# Fitting a nanobody to the helix and strand of a KTSC domain

The site on this KTSC domain-containing protein, from the Bacteroidota/Chlorobiota group, posed a mixed chemical problem. A helix and a neighbouring strand presented small and hydrophobic residues alongside amides, lysines and glutamates. A binder covering such a surface must fit the nonpolar parts closely while giving the polar groups partners to replace the water they lose.

Target sequence: MSKEVDSYKLGNIQVIISETDDPNKFNVDCNDGTYHSEFTVRKYEYENYKRHMNQKIKNGYKAQYEEESGDSDNA

Starting nanobody (VHH) sequence: QVQLVESGGGLVQAGGSLRLSCAASGYISSNSILGWYRQAPGKERELVAGINLLLQMRYYADSVKGRFTISRDNAKNTVYLQMNSLKPEDTAVYYCAAKNVSSKRYDYWGQGTQVTVSS

Computed backbone of the complex, before any changes:
Amino acid sequence: MSKEVDSYKLGNIQVIISETDDPNKFNVDCNDGTYHSEFTVRKYEYENYKRHMNQKIKNGYKAQYEEESGDSDNA
Amino acid sequence: QVQLVESGGGLVQAGGSLRLSCAASGYISSNSILGWYRQAPGKERELVAGINLLLQMRYYADSVKGRFTISRDNAKNTVYLQMNSLKPEDTAVYYCAAKNVSSKRYDYWGQGTQVTVSS
């Protein structure tokens, strides 16, 4: 990851936004101490829809814990 | 509307390998989880493996860790389950399923593919 653009917390989730080789995308690094994830988002999503992006991250972590523990309603 | 189609099941000897495929038709949001579930006769359906498309995280049931690998081909909209070191206990119908990460229920299910592991 080259240059950090932003850093913040969503509850226990540390989020770091950085530049990538693609001028239209940011890297998103998420780590809550248990699960670590890196993925890319389009810059327009980060710049214009950050709250929505952050809600997706929170929902994704919640789903990860639910699937790992077997607490999904499908079982 | 999404349709999921599994393939690759069959009969195999214990210790053998199979690779299951799940081809998706239609739109699958990046805000989704794709997973494999299995159900043996007289038992409840159980999680085998899944991939969180948003966070790009994989997860596995304890009973299959180290033996099974889930993977995805983004270009072909297909999810795979590589099953190695198969045991008779792995005998089940295997289902591909998809849900939105914000949902507690898998909304889309394939027809299932039978995997039979003989001792």
């Amino acid at each position: 990851m080259s240059k950090e653009v932003d850093s913040y917390k969503l509850g226990n989730i540390q989020v770091i936004i950085s530049e990538t080789d693609d001028p239209n995308k940011f890297n998103v690094d998420c780590n809550d101490g248990t699960y670590h994830s890196e993925f890319t988002v389009r810059k327009y999503e980060y710049e214009n829809y950050k709250r929505h992006m952050n809600q997706k991250i929170k929902n994704g972590y919640k789903a990860q814990y639910e699937e790992e523990s077997g607490d999904s309603d499908n079982a | 509307q999404v349709q999921l189609v599994e393939s690759g099941g069959g009969l195999v000897q214990a210790g053998g390998s199979l690779r299951l495929s799940c081809a998706a038709s239609g739109y699958i949001s990046s805000n989704s989880i794709l997973g494999w579930y299995r159900q043996a006769p007289g038992k409840e359906r159980e999680l085998v493996a899944g991939i969180n498309l948003l966070l790009q995280m994989r997860y596995y049931a304890d009973s299959v860790k180290g033996r099974f690998t889930i993977s995805r081909d983004n270009a072909k909209n297909t999810v795979y389950l590589q099953m190695n070191s198969l045991k008779p206990e792995d005998t089940a119908v295997y289902y591909c399923a998809a849900k939105n990460v914000s949902s507690k229920r898998y909304d889309y299910w394939g027809q299932g593919t039978q995997v039979t592991v003989s001792s």

All structures and binding changes here came from computer modelling, and none was measured. Numbering runs sequentially along each chain, without an antibody scheme, and residues belong to the binder unless marked as the target's. Each candidate was made from, and compared with, the best design so far, called the template.

## CDR2 against the helix

For the first candidate, N52A with Y59K, the predicted binding verdict was unfavorable. In CDR2, N52 had hydrogen-bonded to the backbone of target G60, and Y59 had rested against target E67. Alanine cannot make that side-chain bond, and lysine replaces a broad ring with a flexible charge. Either mutation could have been responsible, and the candidate could not be placed reliably on the target. Neither was kept.

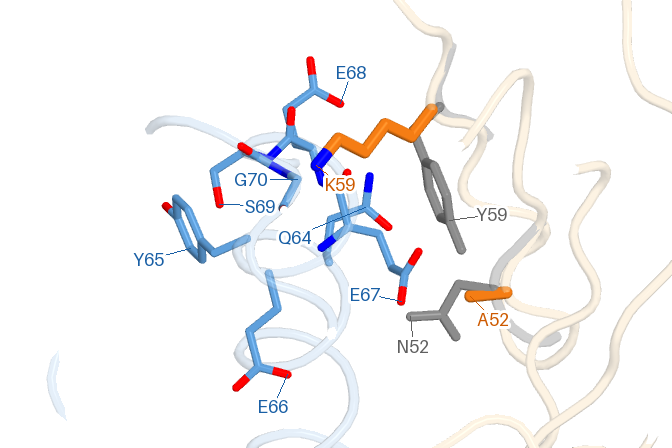
N52A and Y59K are laid onto the template's pose near target Q64, E67 and E68, with old side chains gray, new ones orange and target residues blue. The close-ups each come from a single predicted structure, whose polar contacts are dashed; a bond that most other predictions lack is treated as absent in the text.

Put simply, N52F was predicted to make the binder hold the target less tightly. No dependable pose emerged, but phenylalanine has no polar group to offer the backbone of target G60, so the loss of that hydrogen bond was a plausible cause. The template kept N52.

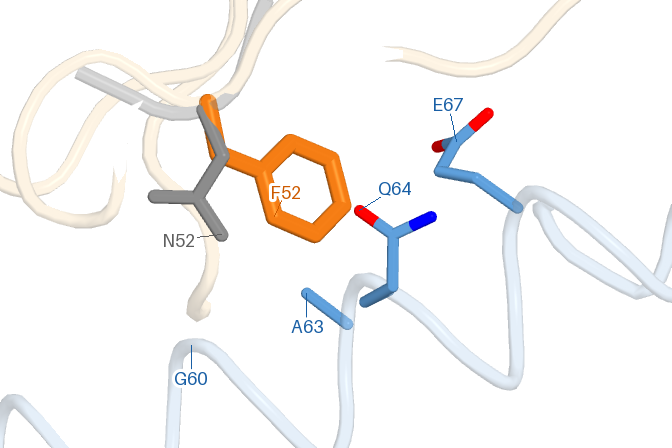
N52F is shown with target G60, A63, Q64 and E67.

## CDR3 and CDR1 along the helix

The candidate combining V101I and R105S was classed as roughly preserving predicted affinity. In CDR3, V101 had lain against target N59, while R105 had only grazed target D73 and N74. A conservative substitution and the removal of a peripheral charge might both matter little, although the new pose was too uncertain to confirm this. The template did not change.

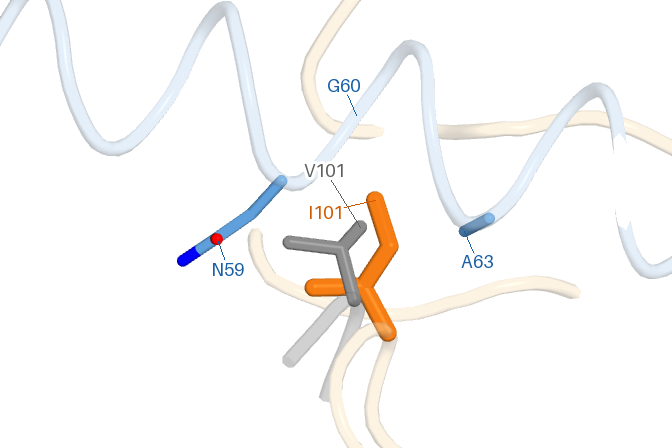
V101I is shown with target N59, G60 and A63.

V101T left the nanobody a stronger binder in the prediction, and this candidate became the template. Threonine resembles valine in shape but carries a hydroxyl, and it touched target G60 and A63 as well as N59. Elsewhere, the R58 backbone gained a hydrogen bond to target Q64, K104 shifted its packing from target D73 to E66, and framework Y37 lost its hydrogen bond to target E67. The benefit may have come from this altered seating on the helix.

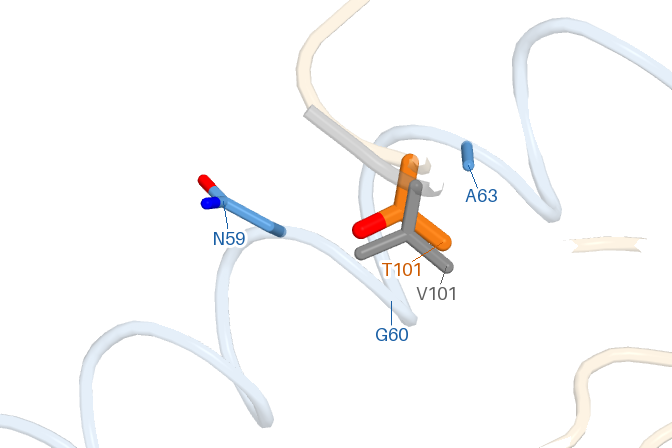
V101T appears beside target N59, G60 and A63.

T101F was expected to leave the complex about as stable as before. The ring met the same target residues as threonine: N59, G60 and A63. I33 gained contact with target E67, but the new R58 and K104 interactions disappeared, as did the packing of framework W109 against target N74. Position 101 apparently had room for bulk without profiting from it, and the template kept threonine.

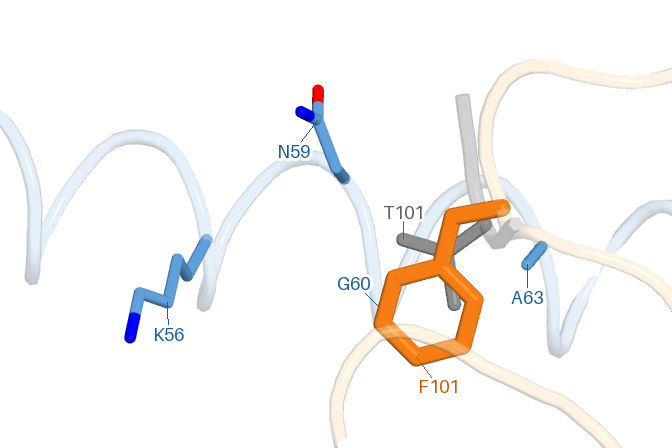
T101F is shown with target K56, N59, G60 and A63.

For N31I with T101V, the computed verdict was strongly favorable, and both were carried forward. In CDR1, N31 had leaned on target K56, whereas I31 found no lasting partner. V101 returned to touching target N59 alone. Meanwhile, I33 gained packing against target E67, N52 added a hydrogen bond to target Q64, and L54 moved from target K56 to N59. Both L54 and L55 lost contact with target F39.

Because T101V restored the original valine, this candidate differed from the start only by N31I, which therefore accounted for its advantage over the start. The effect seemed indirect, perhaps a change in how CDR1 and the adjacent CDR2 settled.

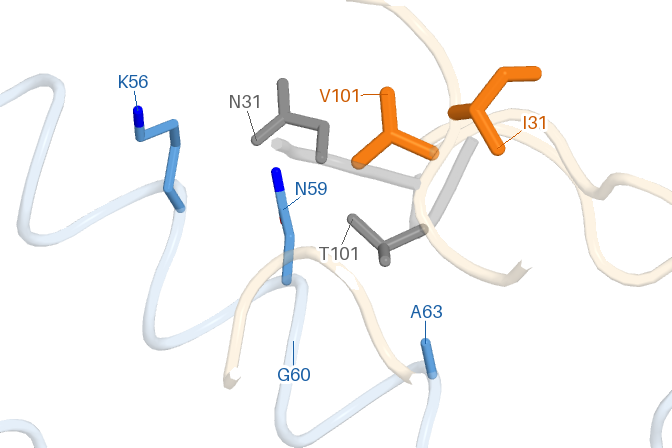
N31I and T101V are shown with target K56, N59, G60 and A63.

In simple terms, S103D made the modelled binder stick more tightly, and it joined the template. This CDR3 serine had only brushed target E66, and aspartate made no persistent contact. Y37, however, gained a hydrogen bond and packing with target E67 while leaving target N74. V101 shifted from target N59 to K62, and K99 lost a salt bridge to target E66. Direct contacts did not explain the gain, though an added negative charge near an acidic surface may have repositioned the loop.

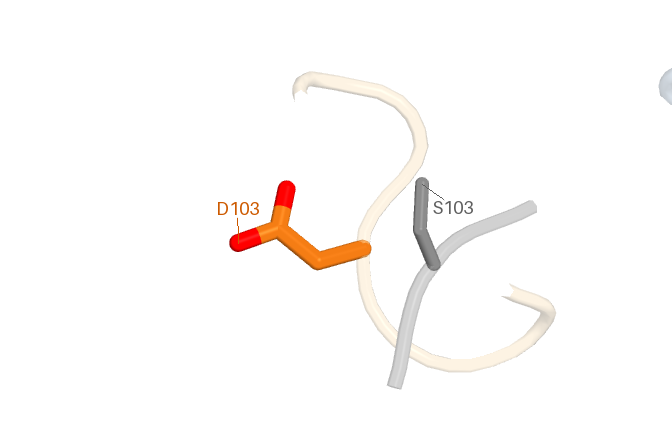
S103D is shown with no target residue close enough to be drawn.

The I33N candidate was classed as lowering predicted affinity and was set aside. In CDR1, I33 had packed against target A63 and E67, which asparagine scarcely reached. Y37 lost its hold on target E67, and Y59 its packing against target Q64. New contacts from L55 and M57 to target S37, and a salt bridge from K99 to target E66, did not compensate. Isoleucine probably suited the alanine methyl and the glutamate's hydrocarbon stem better than an amide did.

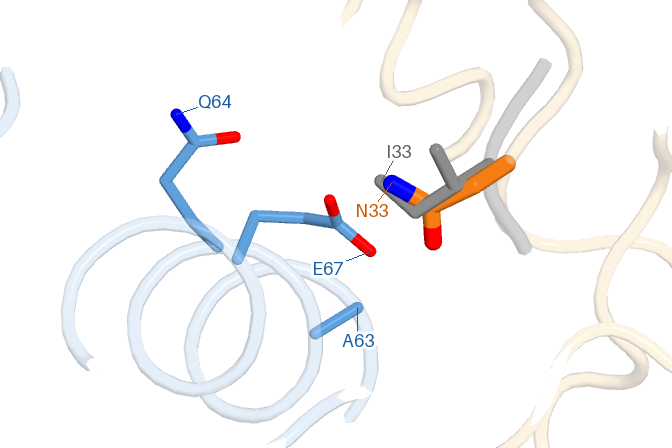
I33N appears beside target A63, Q64 and E67.

K104P left the nanobody a stronger predicted binder and was carried forward. By this stage K104 had no stable contact with the target, and proline had none either, so the contacts offered no explanation. Proline restricts backbone motion and may have steadied CDR3 in a useful shape, although removing the lysine's charge could also have mattered.

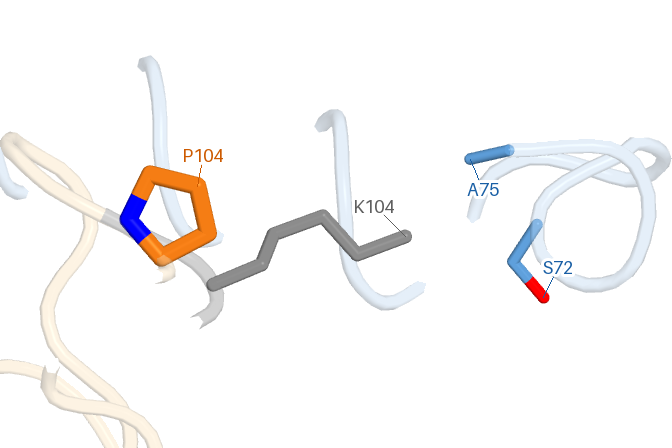
K104P is shown with target S72 and A75.

## Where the strand meets the helix

L55M was expected to weaken the complex greatly, and the template kept leucine. In CDR2, L55 had hydrogen-bonded through its backbone to target S37 while nestling against target I57, G60 and Y61. The methionine candidate gave no trustworthy pose. Both side chains are hydrophobic, so the result suggested a need for leucine's compact, branched shape, which the longer and more flexible methionine lacks.

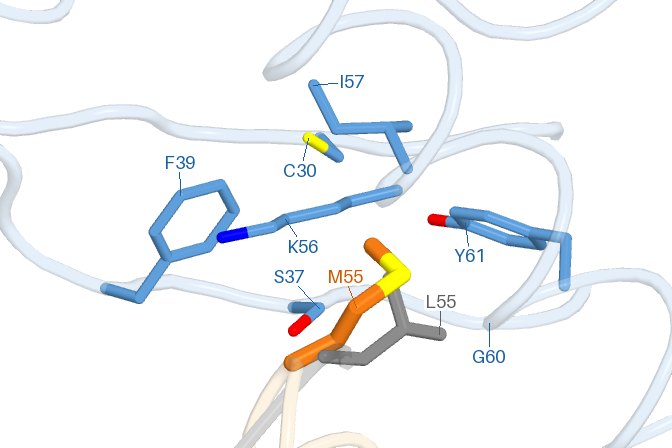
L55M is shown among target residues including S37, F39, I57, G60 and Y61.

## The polar end of the helix and its surroundings

For Y59N, the predicted verdict was strongly unfavorable. In the template, Y59 lay against target Q64 and E67 and hydrogen-bonded to the latter. Asparagine offered only a hydrogen bond to target Q64. Y37 lost its packing against target E67, L55 exchanged target I57 for S37, and M57 picked up target Y35 and S37. The short amide probably could not replace the ring's surface or the hydroxyl's reach, and Y59 stayed.

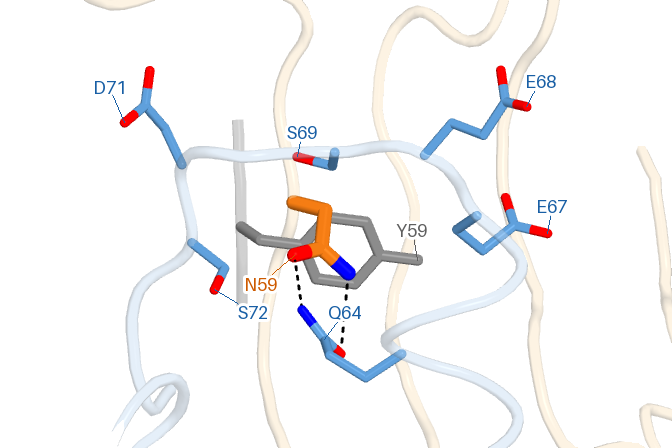
Y59N is shown near target Q64, E67, E68 and S69.

Put simply, K99R was predicted to loosen binding greatly, and it was discarded. At this CDR3 position, both lysine and arginine formed a salt bridge with target E67, and M57 even gained contacts with target Y35 and S37. The contacts therefore did not explain the drop. Arginine's larger, planar charged group may have fitted poorly among the other side chains gathered around that glutamate.

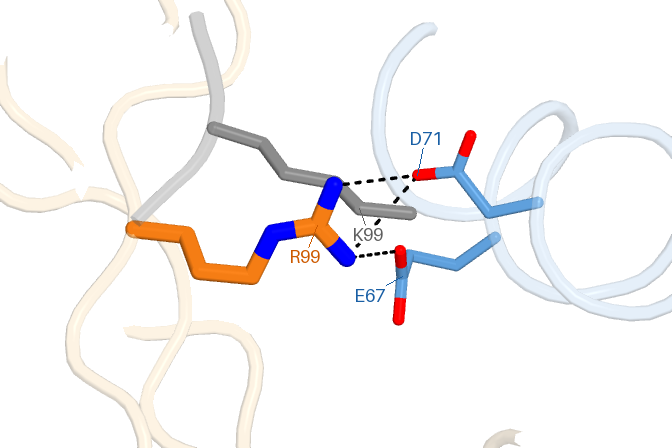
K99R appears beside target E67 and D71.

The N52L candidate was classed as sharply lowering computed affinity and was not kept. N52 had by now been hydrogen-bonding to both the backbone of target G60 and target Q64. Leucine is similar in size, but its side chain can form neither bond. Although the pose was unresolved, the outcome agreed with the earlier phenylalanine and alanine-containing candidates in suggesting that this position needed its polar amide.

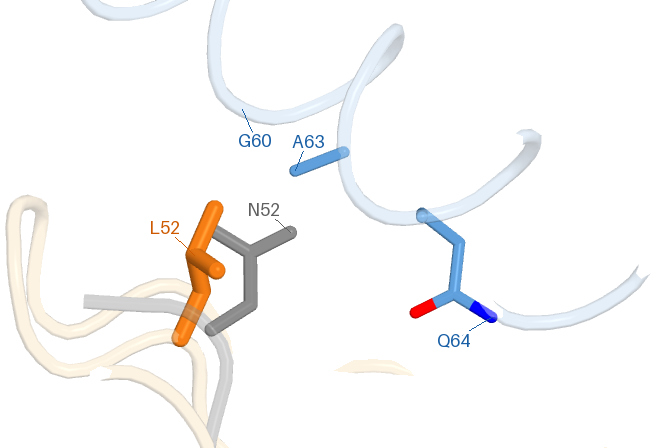
N52L is shown with target G60, A63 and Q64.

I33E left the nanobody a far weaker binder in the prediction, so I33 remained. Isoleucine had rested on target A63 and E67, and no reliable arrangement was found for its replacement. Like asparagine, glutamate probably spoiled a nonpolar contact. It would also have brought a negative charge close to target E67, which could explain the heavier penalty.

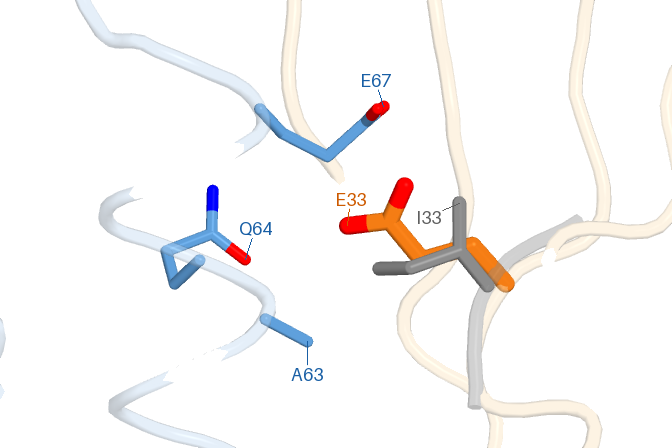
I33E is laid onto the template's pose beside target A63, Q64 and E67.

## CDR2 from helix to strand

Y59T was expected to weaken the complex severely and was not adopted. Threonine hydrogen-bonded to target Q64 and E68, but gave up tyrosine's packing and its bond to target E67. As with Y59N, Y37 lost packing against target E67 and L55 against target I57, while L55 and M57 gained contacts around the target strand. Together, these candidates suggested that hydrogen bonds from a small side chain were a poor substitute for tyrosine.

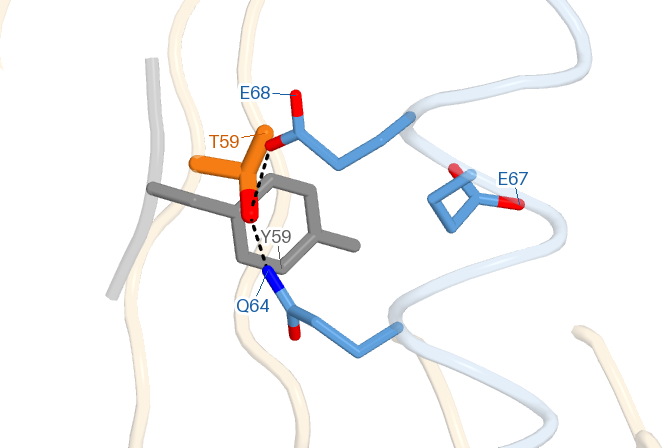
Y59T is shown with target Q64, E67 and E68.

For L55Y, the modelled binding verdict was strongly unfavorable, and the template stood. Leucine had fitted against target I57, G60 and Y61 with its backbone bonded to target S37, whereas the tyrosine candidate could not be positioned with confidence. The ring may have been too large for the space. Alongside L55M, this pointed to a narrow preference for shape.

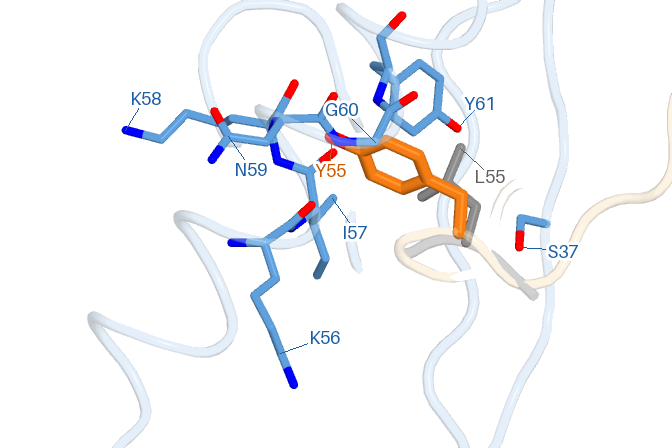
L55Y is laid onto the template's pose near target S37, I57, G60 and Y61.

## The interface as a whole

The best design was the template established by K104P, carrying N31I, S103D and K104P, with position 101 back at valine. It was predicted to bind far better than the start, and its interface was modelled with confidence.

Final sequence: QVQLVESGGGLVQAGGSLRLSCAASGYISSISILGWYRQAPGKERELVAGINLLLQMRYYADSVKGRFTISRDNAKNTVYLQMNSLKPEDTAVYYCAAKNVSDPRYDYWGQGTQVTVSS

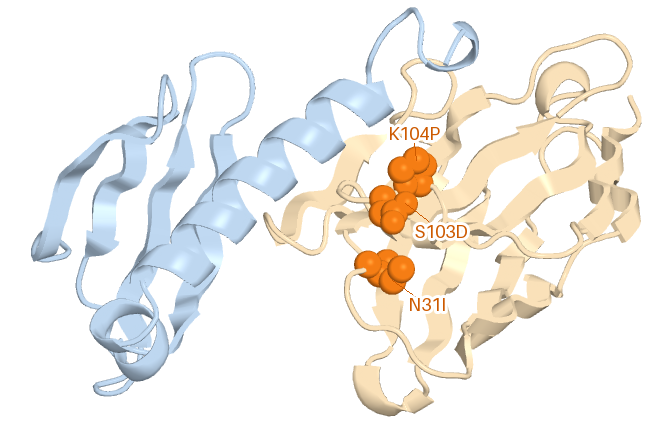
The whole final complex is shown with the target pale blue, the binder pale orange and the side chains changed by N31I, S103D and K104P as orange spheres.

The predictions favored a binder that fitted CDR2 between helix and strand and surrounded target E67. In CDR2, this meant a branched leucine at 55, a hydrogen-bonding asparagine at 52, and tyrosine's ring and hydroxyl at 59. Hydrophobic I33 and the lysine at 99 also engaged target E67, as did Y37, which was never varied. Position 101 was more tolerant, accepting valine, threonine or phenylalanine.

The predictions argued against polar or acidic replacements at 33, nonpolar ones at 52, longer or bulkier ones at 55, small polar ones at 59, and even arginine at 99. They favored preserving those contact residues and adjusting the loops around them, since all the retained mutations lay at positions with no steady contact of their own.